Computed effects of variable-domain mutations in an antibody Fv directed at the adapter protein ClpS

The target was ClpS, the bacterial adapter that delivers substrates to the ATP-dependent protease ClpAP. The site posed a mixed chemical problem: methionine, valine and leucine side chains offered a greasy surface, but histidines and an aspartate-rich loop bordered it, so a binder had to bury nonpolar area without stranding polar groups. No measured affinities stand behind this account; the structures and the binding outcomes alike are computed predictions. Binder residues are labelled heavy-chain or light-chain and numbered sequentially along each chain.

ClpS sequence: MSETPRKPRSESGAIRPGGTPPDAGPRRADARRSAAAKNVPQGRVDRLPPYKLLLHNDDVHDMAYVVQTIQELTALSREEATQRMLEAHHTGVALLLVTHKERAELYAEQFAAKGLTVTIEPA
Starting Fv, heavy and light chains: VH: QVQLQQSGAELAKPGASVNLSCKASGYTFTNYIMHWVKQRPGQGLEWIGYILAMFDYISYNQQFKDKATLTADKSSSTAYMQLSRLTYEDSSVYYCARSGGFGQKPSSPIDVWGTGTTVTVSS VL: DVLMTQIPLSLPVSLGDQASISCRSSQNLQDLYRRDSLEWYLQKPGQSPKLLIYKVSNRFSGVPDRFSGSGSGTDFTLKISRVEAEDLGVYYCFQMYSLTGTFGSGTKLEIK

Folding the sequences together gives this model.
Amino acid sequence: MSETPRKPRSESGAIRPGGTPPDAGPRRADARRSAAAKNVPQGRVDRLPPYKLLLHNDDVHDMAYVVQTIQELTALSREEATQRMLEAHHTGVALLLVTHKERAELYAEQFAAKGLTVTIEPA
Amino acid sequence: QVQLQQSGAELAKPGASVNLSCKASGYTFTNYIMHWVKQRPGQGLEWIGYILAMFDYISYNQQFKDKATLTADKSSSTAYMQLSRLTYEDSSVYYCARSGGFGQKPSSPIDVWGTGTTVTVSS
Amino acid sequence: DVLMTQIPLSLPVSLGDQASISCRSSQNLQDLYRRDSLEWYLQKPGQSPKLLIYKVSNRFSGVPDRFSGSGSGTDFTLKISRVEAEDLGVYYCFQMYSLTGTFGSGTKLEIK
């Protein structure tokens, strides 16, 4: 069985207050992200910019696998994960959560390792 | 062959409730979304809601949230809609319709419709 | 809630004419994070609706190529290049934005 989802990444928000000054990242390389990694005074993080984690629909994986994967990788409940899966299914993309850039990047890698297409972008 | 068999015509008095059924055959019932649609005589289609039995997930049109109750019986592959506190405006044809299977084939559109159940509310 | 408005409500034609039916959404269906999921259905007299077009422009299996769909965002069109008698009936657009669906008001295609 081969499961190679293709195409752009997606994001979602759930557990974090979205209004905290930003914590978190997108589809295209963020020049701020690169510059911040090099030019930030080391250890400085007053507020991390928020990033959206976007789940894109695919027609390869069954609904149960998508829901299970969201539950394994995030703190979303089964009901919340089901809702995100259905939204991606109906409209092509769903917002999984909002978090700071580095964590959003880690999520995108974790989802990709599970064969799902997830992208990030600034909130 | 995919079929949706709907229950027979209902005659009810104002204030009563009715239960409509939609028995699915020819596919894996729990993997597909089941929609319910209302059509008053000579009028257009109104989307009531859907149920996805795999997750017991229900989505309602807000206008029907206090009128319709959607359930499903996985063992008999049957979707149900109860209409409560009937009024003359509930006299309509009610369709069940399938969409959005996963794990079997990609499909998001409503591709199979039942033949409809006529509900007549009369004193 | 998304409202779907169809124009015209009634479209009288002669057989062989080209027909064009419009559907307008109250919200942009091609929002940054969502793709258009607009569908077209035909309901012939005394029958259940039948799928014609999904995802704006894809013809469902068995649908003749004289049917075509187009549009994006808020404005969508169904065209019939040469109307045949079996095309008569009421046409509905449908969208599923997020988790709720909405049918358009309907366009009756009928003989002049």

In the starting model, heavy-chain Tyr50, Leu52, Phe55 and Tyr57 (CDR-H2) covered ClpS Met63, Thr82, Leu86 and His90. Heavy-chain Phe102 (CDR-H3) lay near Asp62, and the light chain reached Thr91, Val93 and Glu121.

The first design placed valine in place of heavy-chain Gly101, in CDR-H3. Entry for this mutation: relative to the starting Fv, binding was predicted to improve. Gly101 had made no steady contact, whereas Val101 packed against ClpS Met63, Met85 and His89. A likely reason is that valine supplied a nonpolar side chain where glycine had none. The pose also shifted. This design became the running best.

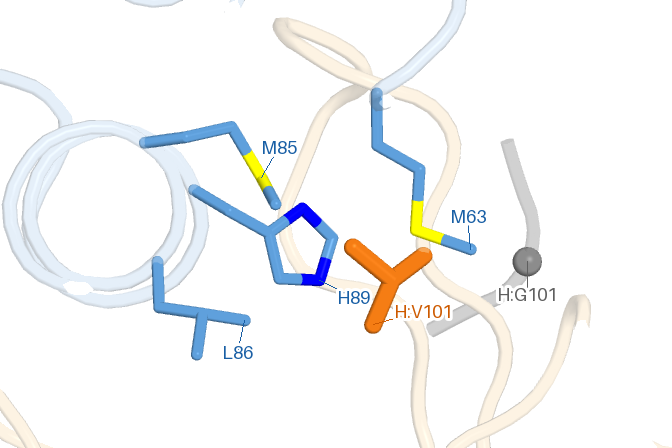
Valine in place of heavy-chain Gly101 near ClpS Met63, Met85, Leu86 and His89, with the old residue gray, the new one orange and the target blue. Here and below, any dashes link polar atoms that lie close in one sampled model; some don't hold up in repeat predictions, and the text doesn't count them.

The next design combined glutamine in place of heavy-chain Gly103 with aspartate in place of heavy-chain Ser107, both in CDR-H3. In our computational screen, the pair was predicted to leave binding about unchanged. Gln103 only grazed ClpS Asp59, much as Gly103 had grazed His61. Asp107 came close to Asp59, an unfavorable pairing of like charges, yet the predicted cost was not visible; the contacts do not explain why. The running best stayed as it was.

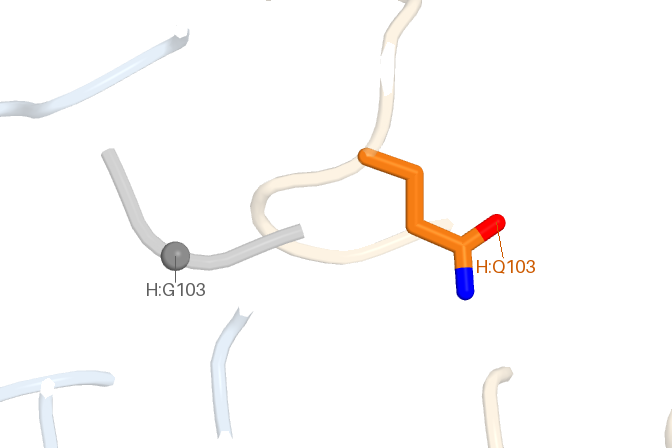
Glutamine in place of heavy-chain Gly103, with the old binder laid onto the new pose and no target residue near enough to be drawn.

Phenylalanine in place of heavy-chain Tyr57 (CDR-H2) was then paired with tryptophan in place of heavy-chain Phe102 (CDR-H3). Binding by this double variant was predicted to surpass that of the running best. Phe57 kept the contacts of Tyr57 with ClpS Thr82, Gln83 and Leu86. Phe102 had packed only on Asp62; Trp102 spread from Leu55 and His56 to Met85 and His89 and hydrogen-bonded to Asn57. The larger aromatic side chain, which also carries a polar N–H, plausibly suited this mixed surface, though the pair alone could not apportion the gain. Both mutations were carried forward.

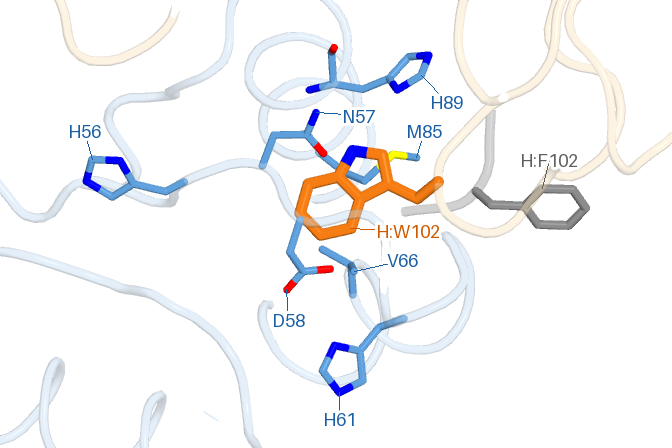
Tryptophan in place of heavy-chain Phe102 beside ClpS His56, Asn57, Asp58, His61, Val66, Met85 and His89.

Next came lysine in place of heavy-chain Tyr50 (CDR-H2) with asparagine in place of light-chain Tyr97 (CDR-L3). Within the binding region of the binder, this pair was predicted to disfavor binding strongly. Tyr50 had packed on ClpS Leu86 and His90 and hydrogen-bonded to His90; Lys50 kept only the hydrogen bond. Light-chain Asn97 lost the packing of Tyr97 on Thr91. Loss of aromatic surface at both positions may account for the drop, but the two effects were not separated. The design was set aside.

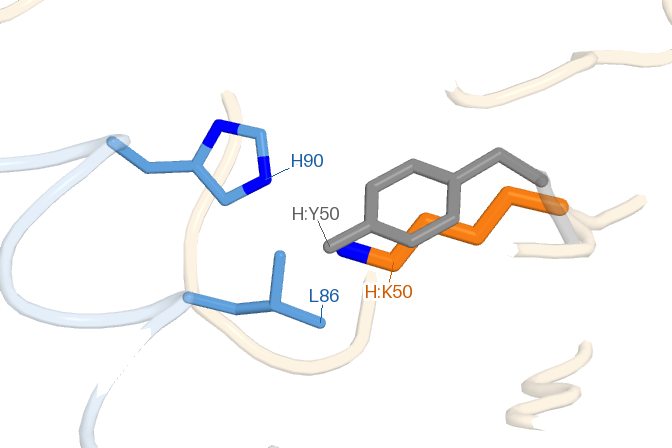
Lysine in place of heavy-chain Tyr50 near ClpS Leu86 and His90.

Two CDR-H3 mutations followed: threonine in place of heavy-chain Val101 and serine in place of heavy-chain Trp102. Entry for this pair: relative to the running best, binding was predicted to deteriorate. Neither new residue held a steady contact, so Val101's packing on ClpS Met63, Met85 and His89 vanished along with Trp102's broad footprint. Small, polar side chains probably could not replace that nonpolar contact. The running best was retained.

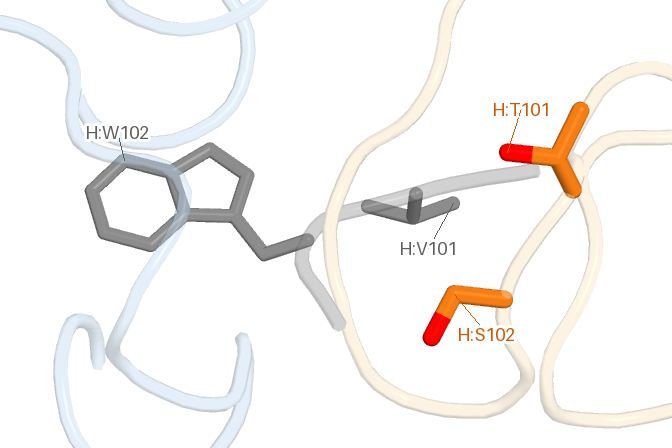
Serine in place of heavy-chain Trp102 and threonine in place of heavy-chain Val101, with the old binder laid onto the new pose and no target residue near enough to be drawn.

Another design joined glycine in place of heavy-chain Ile33 (CDR-H1) to leucine in place of heavy-chain Val101. In our computational screen, the combination was predicted to weaken binding severely. Leu101 packed on ClpS Met63 but no longer on Met85 or His89. Ile33 had only grazed Leu86 and His90, yet with Gly33 the neighboring Tyr50 lost its packing and hydrogen bond to His90. Removing the isoleucine side chain may have cost Tyr50 support, though Leu101 could have contributed. Neither mutation was kept.

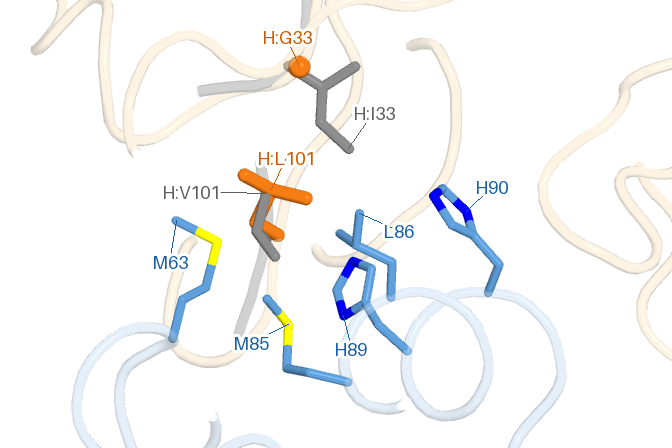
Leucine in place of heavy-chain Val101 and glycine in place of heavy-chain Ile33 near ClpS Met63, Met85, Leu86, His89 and His90.

Threonine in place of light-chain Met96, in CDR-L3, was tried alone. Binding by this variant was predicted to resemble that of the running best. Thr96 still packed on ClpS His90, as Met96 had, which may be why the change was tolerated. Contacts of light-chain Tyr97 and Ser98 with Thr91 disappeared without a visible penalty. The running best did not change.

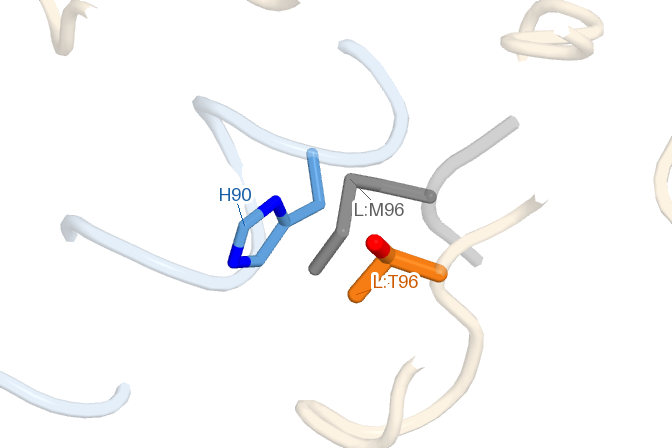
Threonine in place of light-chain Met96 beside ClpS His90.

Aspartate in place of heavy-chain Asn31, in CDR-H1, came next. Within the binding region of the binder, this mutation was predicted to have a roughly neutral influence. Both residues merely grazed ClpS Met63, so the added negative charge probably had little to act on. The running best was left alone.

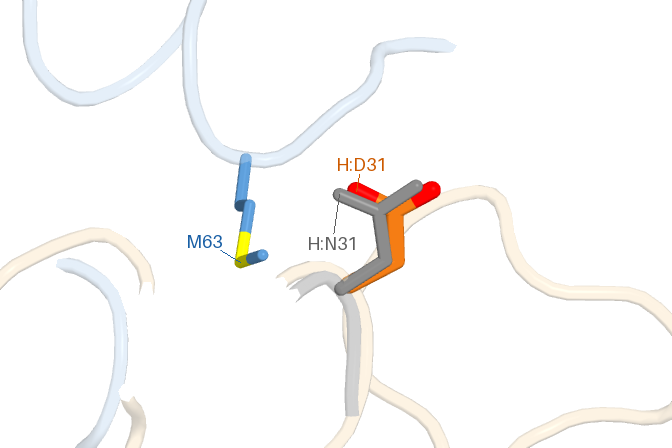
Aspartate in place of heavy-chain Asn31 near ClpS Met63.

CDR-H3 was revisited with asparagine in place of heavy-chain Val101 and leucine in place of heavy-chain Trp102. Entry for this pair: relative to the running best, binding was predicted to deteriorate markedly. Asn101 made no steady contact. Leu102 still packed on ClpS Met63 and His89 but lost the rest of the tryptophan's footprint and its hydrogen bond to Asn57. Leucine is nonpolar but smaller and not aromatic, which may explain part of the loss. The pose shifted as well, and the design was not adopted.

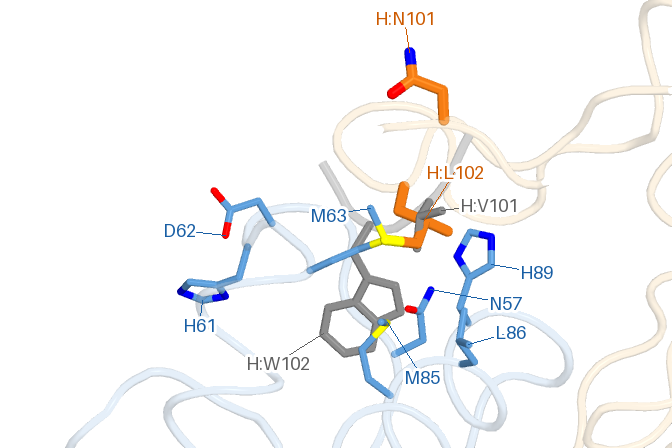
Leucine in place of heavy-chain Trp102 and asparagine in place of heavy-chain Val101 near ClpS Asn57, His61, Asp62, Met63, Met85, Leu86 and His89.

Tyrosine in place of heavy-chain Phe57 restored the original CDR-H2 residue by itself. In our computational screen, this reversal was predicted to leave binding about unchanged. Tyr57 kept the packing on ClpS Thr82, Gln83 and Leu86 and added Glu79. The shared aromatic ring probably matters more here than the hydroxyl. By inference, the earlier paired gain owed more to Trp102 than to Phe57. Phe57 remained in the running best.

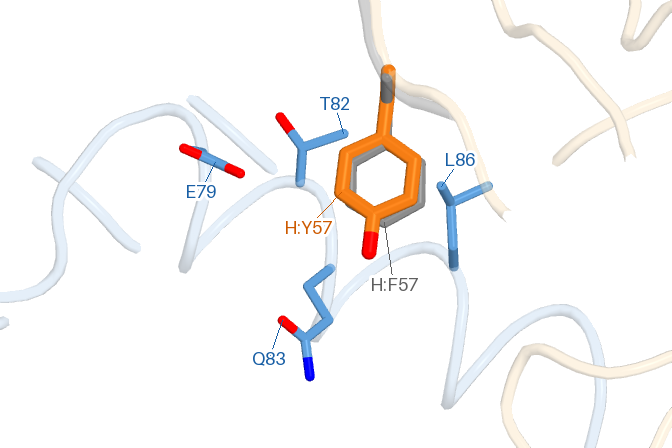
Tyrosine in place of heavy-chain Phe57 near ClpS Glu79, Thr82, Gln83 and Leu86.

In CDR-L1, phenylalanine was placed in place of light-chain Leu32. Binding by this variant was predicted to resemble that of the running best. Leu32 had only brushed ClpS Val93, and Phe32 made no steady contact; with so little at stake, a neutral result was unsurprising, even though the pose shifted. The mutation was not carried forward.

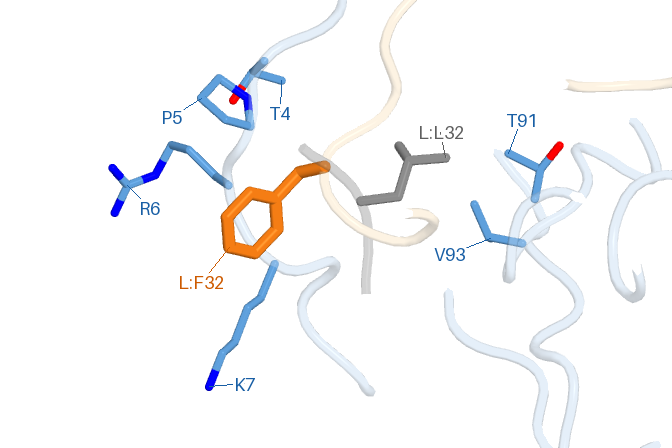
Phenylalanine in place of light-chain Leu32, with ClpS Thr4, Pro5, Arg6, Lys7, Thr91 and Val93 drawn.

Alanine in place of heavy-chain Gly100 was combined with asparagine in place of heavy-chain Ser108, both in CDR-H3. Within the binding region of the binder, the pair was predicted to have a roughly neutral influence. The backbone of residue 100 kept its hydrogen bond to ClpS His89, as a small alanine might allow. Trp102 exchanged packing on Met63 and His89 for hydrogen bonds to Asp58 and the backbone of His61. The running best stood.

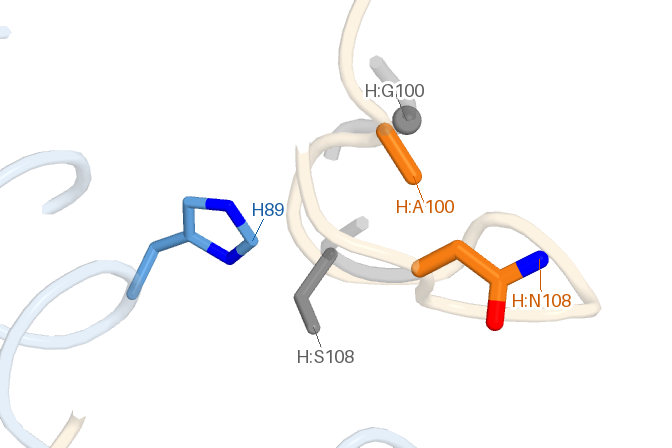
Alanine in place of heavy-chain Gly100 and asparagine in place of heavy-chain Ser108 near ClpS His89.

Position 50 was tested again, with asparagine in place of heavy-chain Tyr50 and tyrosine in place of heavy-chain Gly103. Entry for this pair: relative to the running best, binding was predicted to deteriorate. Asn50 lost all steady contact with ClpS Leu86 and His90, while Tyr103 only grazed Asp59 and Val60. The small polar side chain probably could not replace tyrosine's aromatic packing, though Tyr103 may have played a part. Neither mutation was kept.

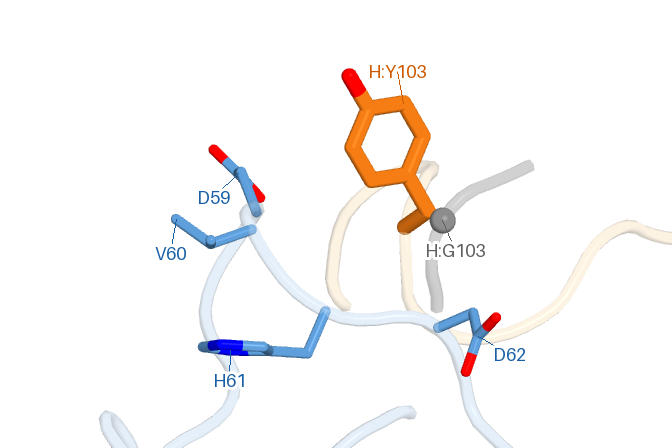
Tyrosine in place of heavy-chain Gly103 near ClpS Asp59, Val60, His61 and Asp62.

Finally, proline was placed in place of heavy-chain Ile33, alone. In our computational screen, this mutation was predicted to weaken binding severely. Ile33 had barely met the target, but with Pro33, Tyr50 no longer packed on ClpS His90, and heavy-chain Ser107 and light-chain Lys55 lost their polar contacts with Asp59. Position 33 thus appears to act indirectly, perhaps through the shape of the binding loops. The running best was unchanged.

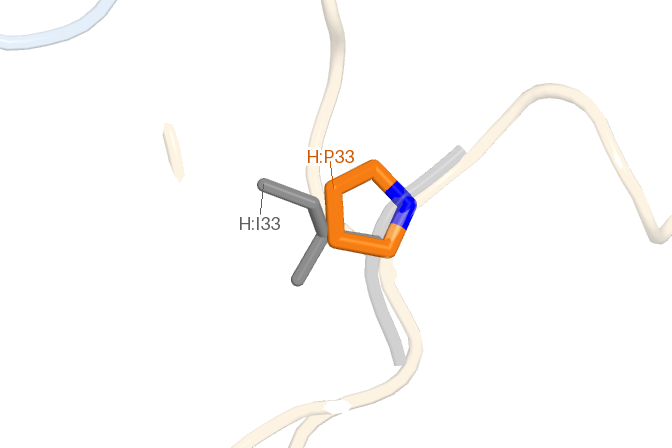
Proline in place of heavy-chain Ile33, with the old binder laid onto the new pose and no target residue near enough to be drawn.

The overall best design therefore carried Val101, Phe57 and Trp102 in the heavy chain, and its predicted binding was far better than that of the starting Fv.

Final Fv, heavy and light chains: VH: QVQLQQSGAELAKPGASVNLSCKASGYTFTNYIMHWVKQRPGQGLEWIGYILAMFDFISYNQQFKDKATLTADKSSSTAYMQLSRLTYEDSSVYYCARSGVWGQKPSSPIDVWGTGTTVTVSS VL: DVLMTQIPLSLPVSLGDQASISCRSSQNLQDLYRRDSLEWYLQKPGQSPKLLIYKVSNRFSGVPDRFSGSGSGTDFTLKISRVEAEDLGVYYCFQMYSLTGTFGSGTKLEIK

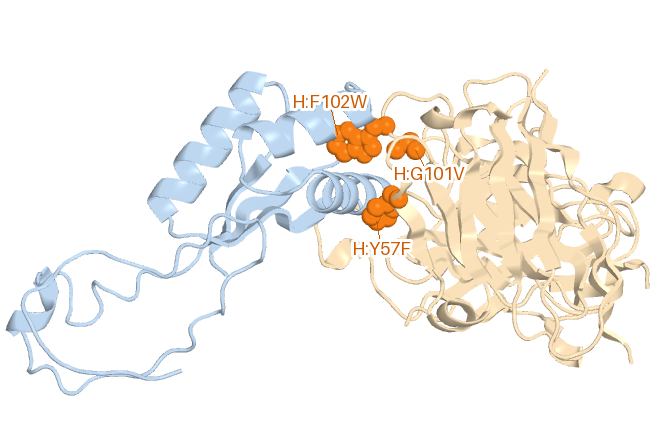
The whole final complex, with ClpS pale blue, the binder pale orange and the side chains that differ from the start shown as orange spheres.

Taken together, the predictions favored a binder that fills the methionine-lined surface of ClpS with nonpolar and aromatic side chains and meets its polar rim with a few hydrogen bonds. At heavy-chain position 101, compact, nonpolar valine was favored; threonine, asparagine and leucine appeared only in weaker designs, always with a second mutation. At 102, a large aromatic able to hydrogen-bond was favored, and serine and leucine looked like poor substitutes. Position 50 appeared to need tyrosine's aromatic packing, since a retained hydrogen bond did not rescue the lysine design, though both tests there were paired. Position 57 accepted either phenylalanine or tyrosine. Ile33 was best left intact: proline alone was predicted to be very damaging, despite the residue's slight contact with the target. Heavy-chain Asn31 and light-chain Leu32 and Met96 tolerated the single changes tried, so they offered freedom rather than clear gains. The main things to avoid were small or polar replacements at the buried heavy-chain positions, and judging a residue only by the contacts it makes itself.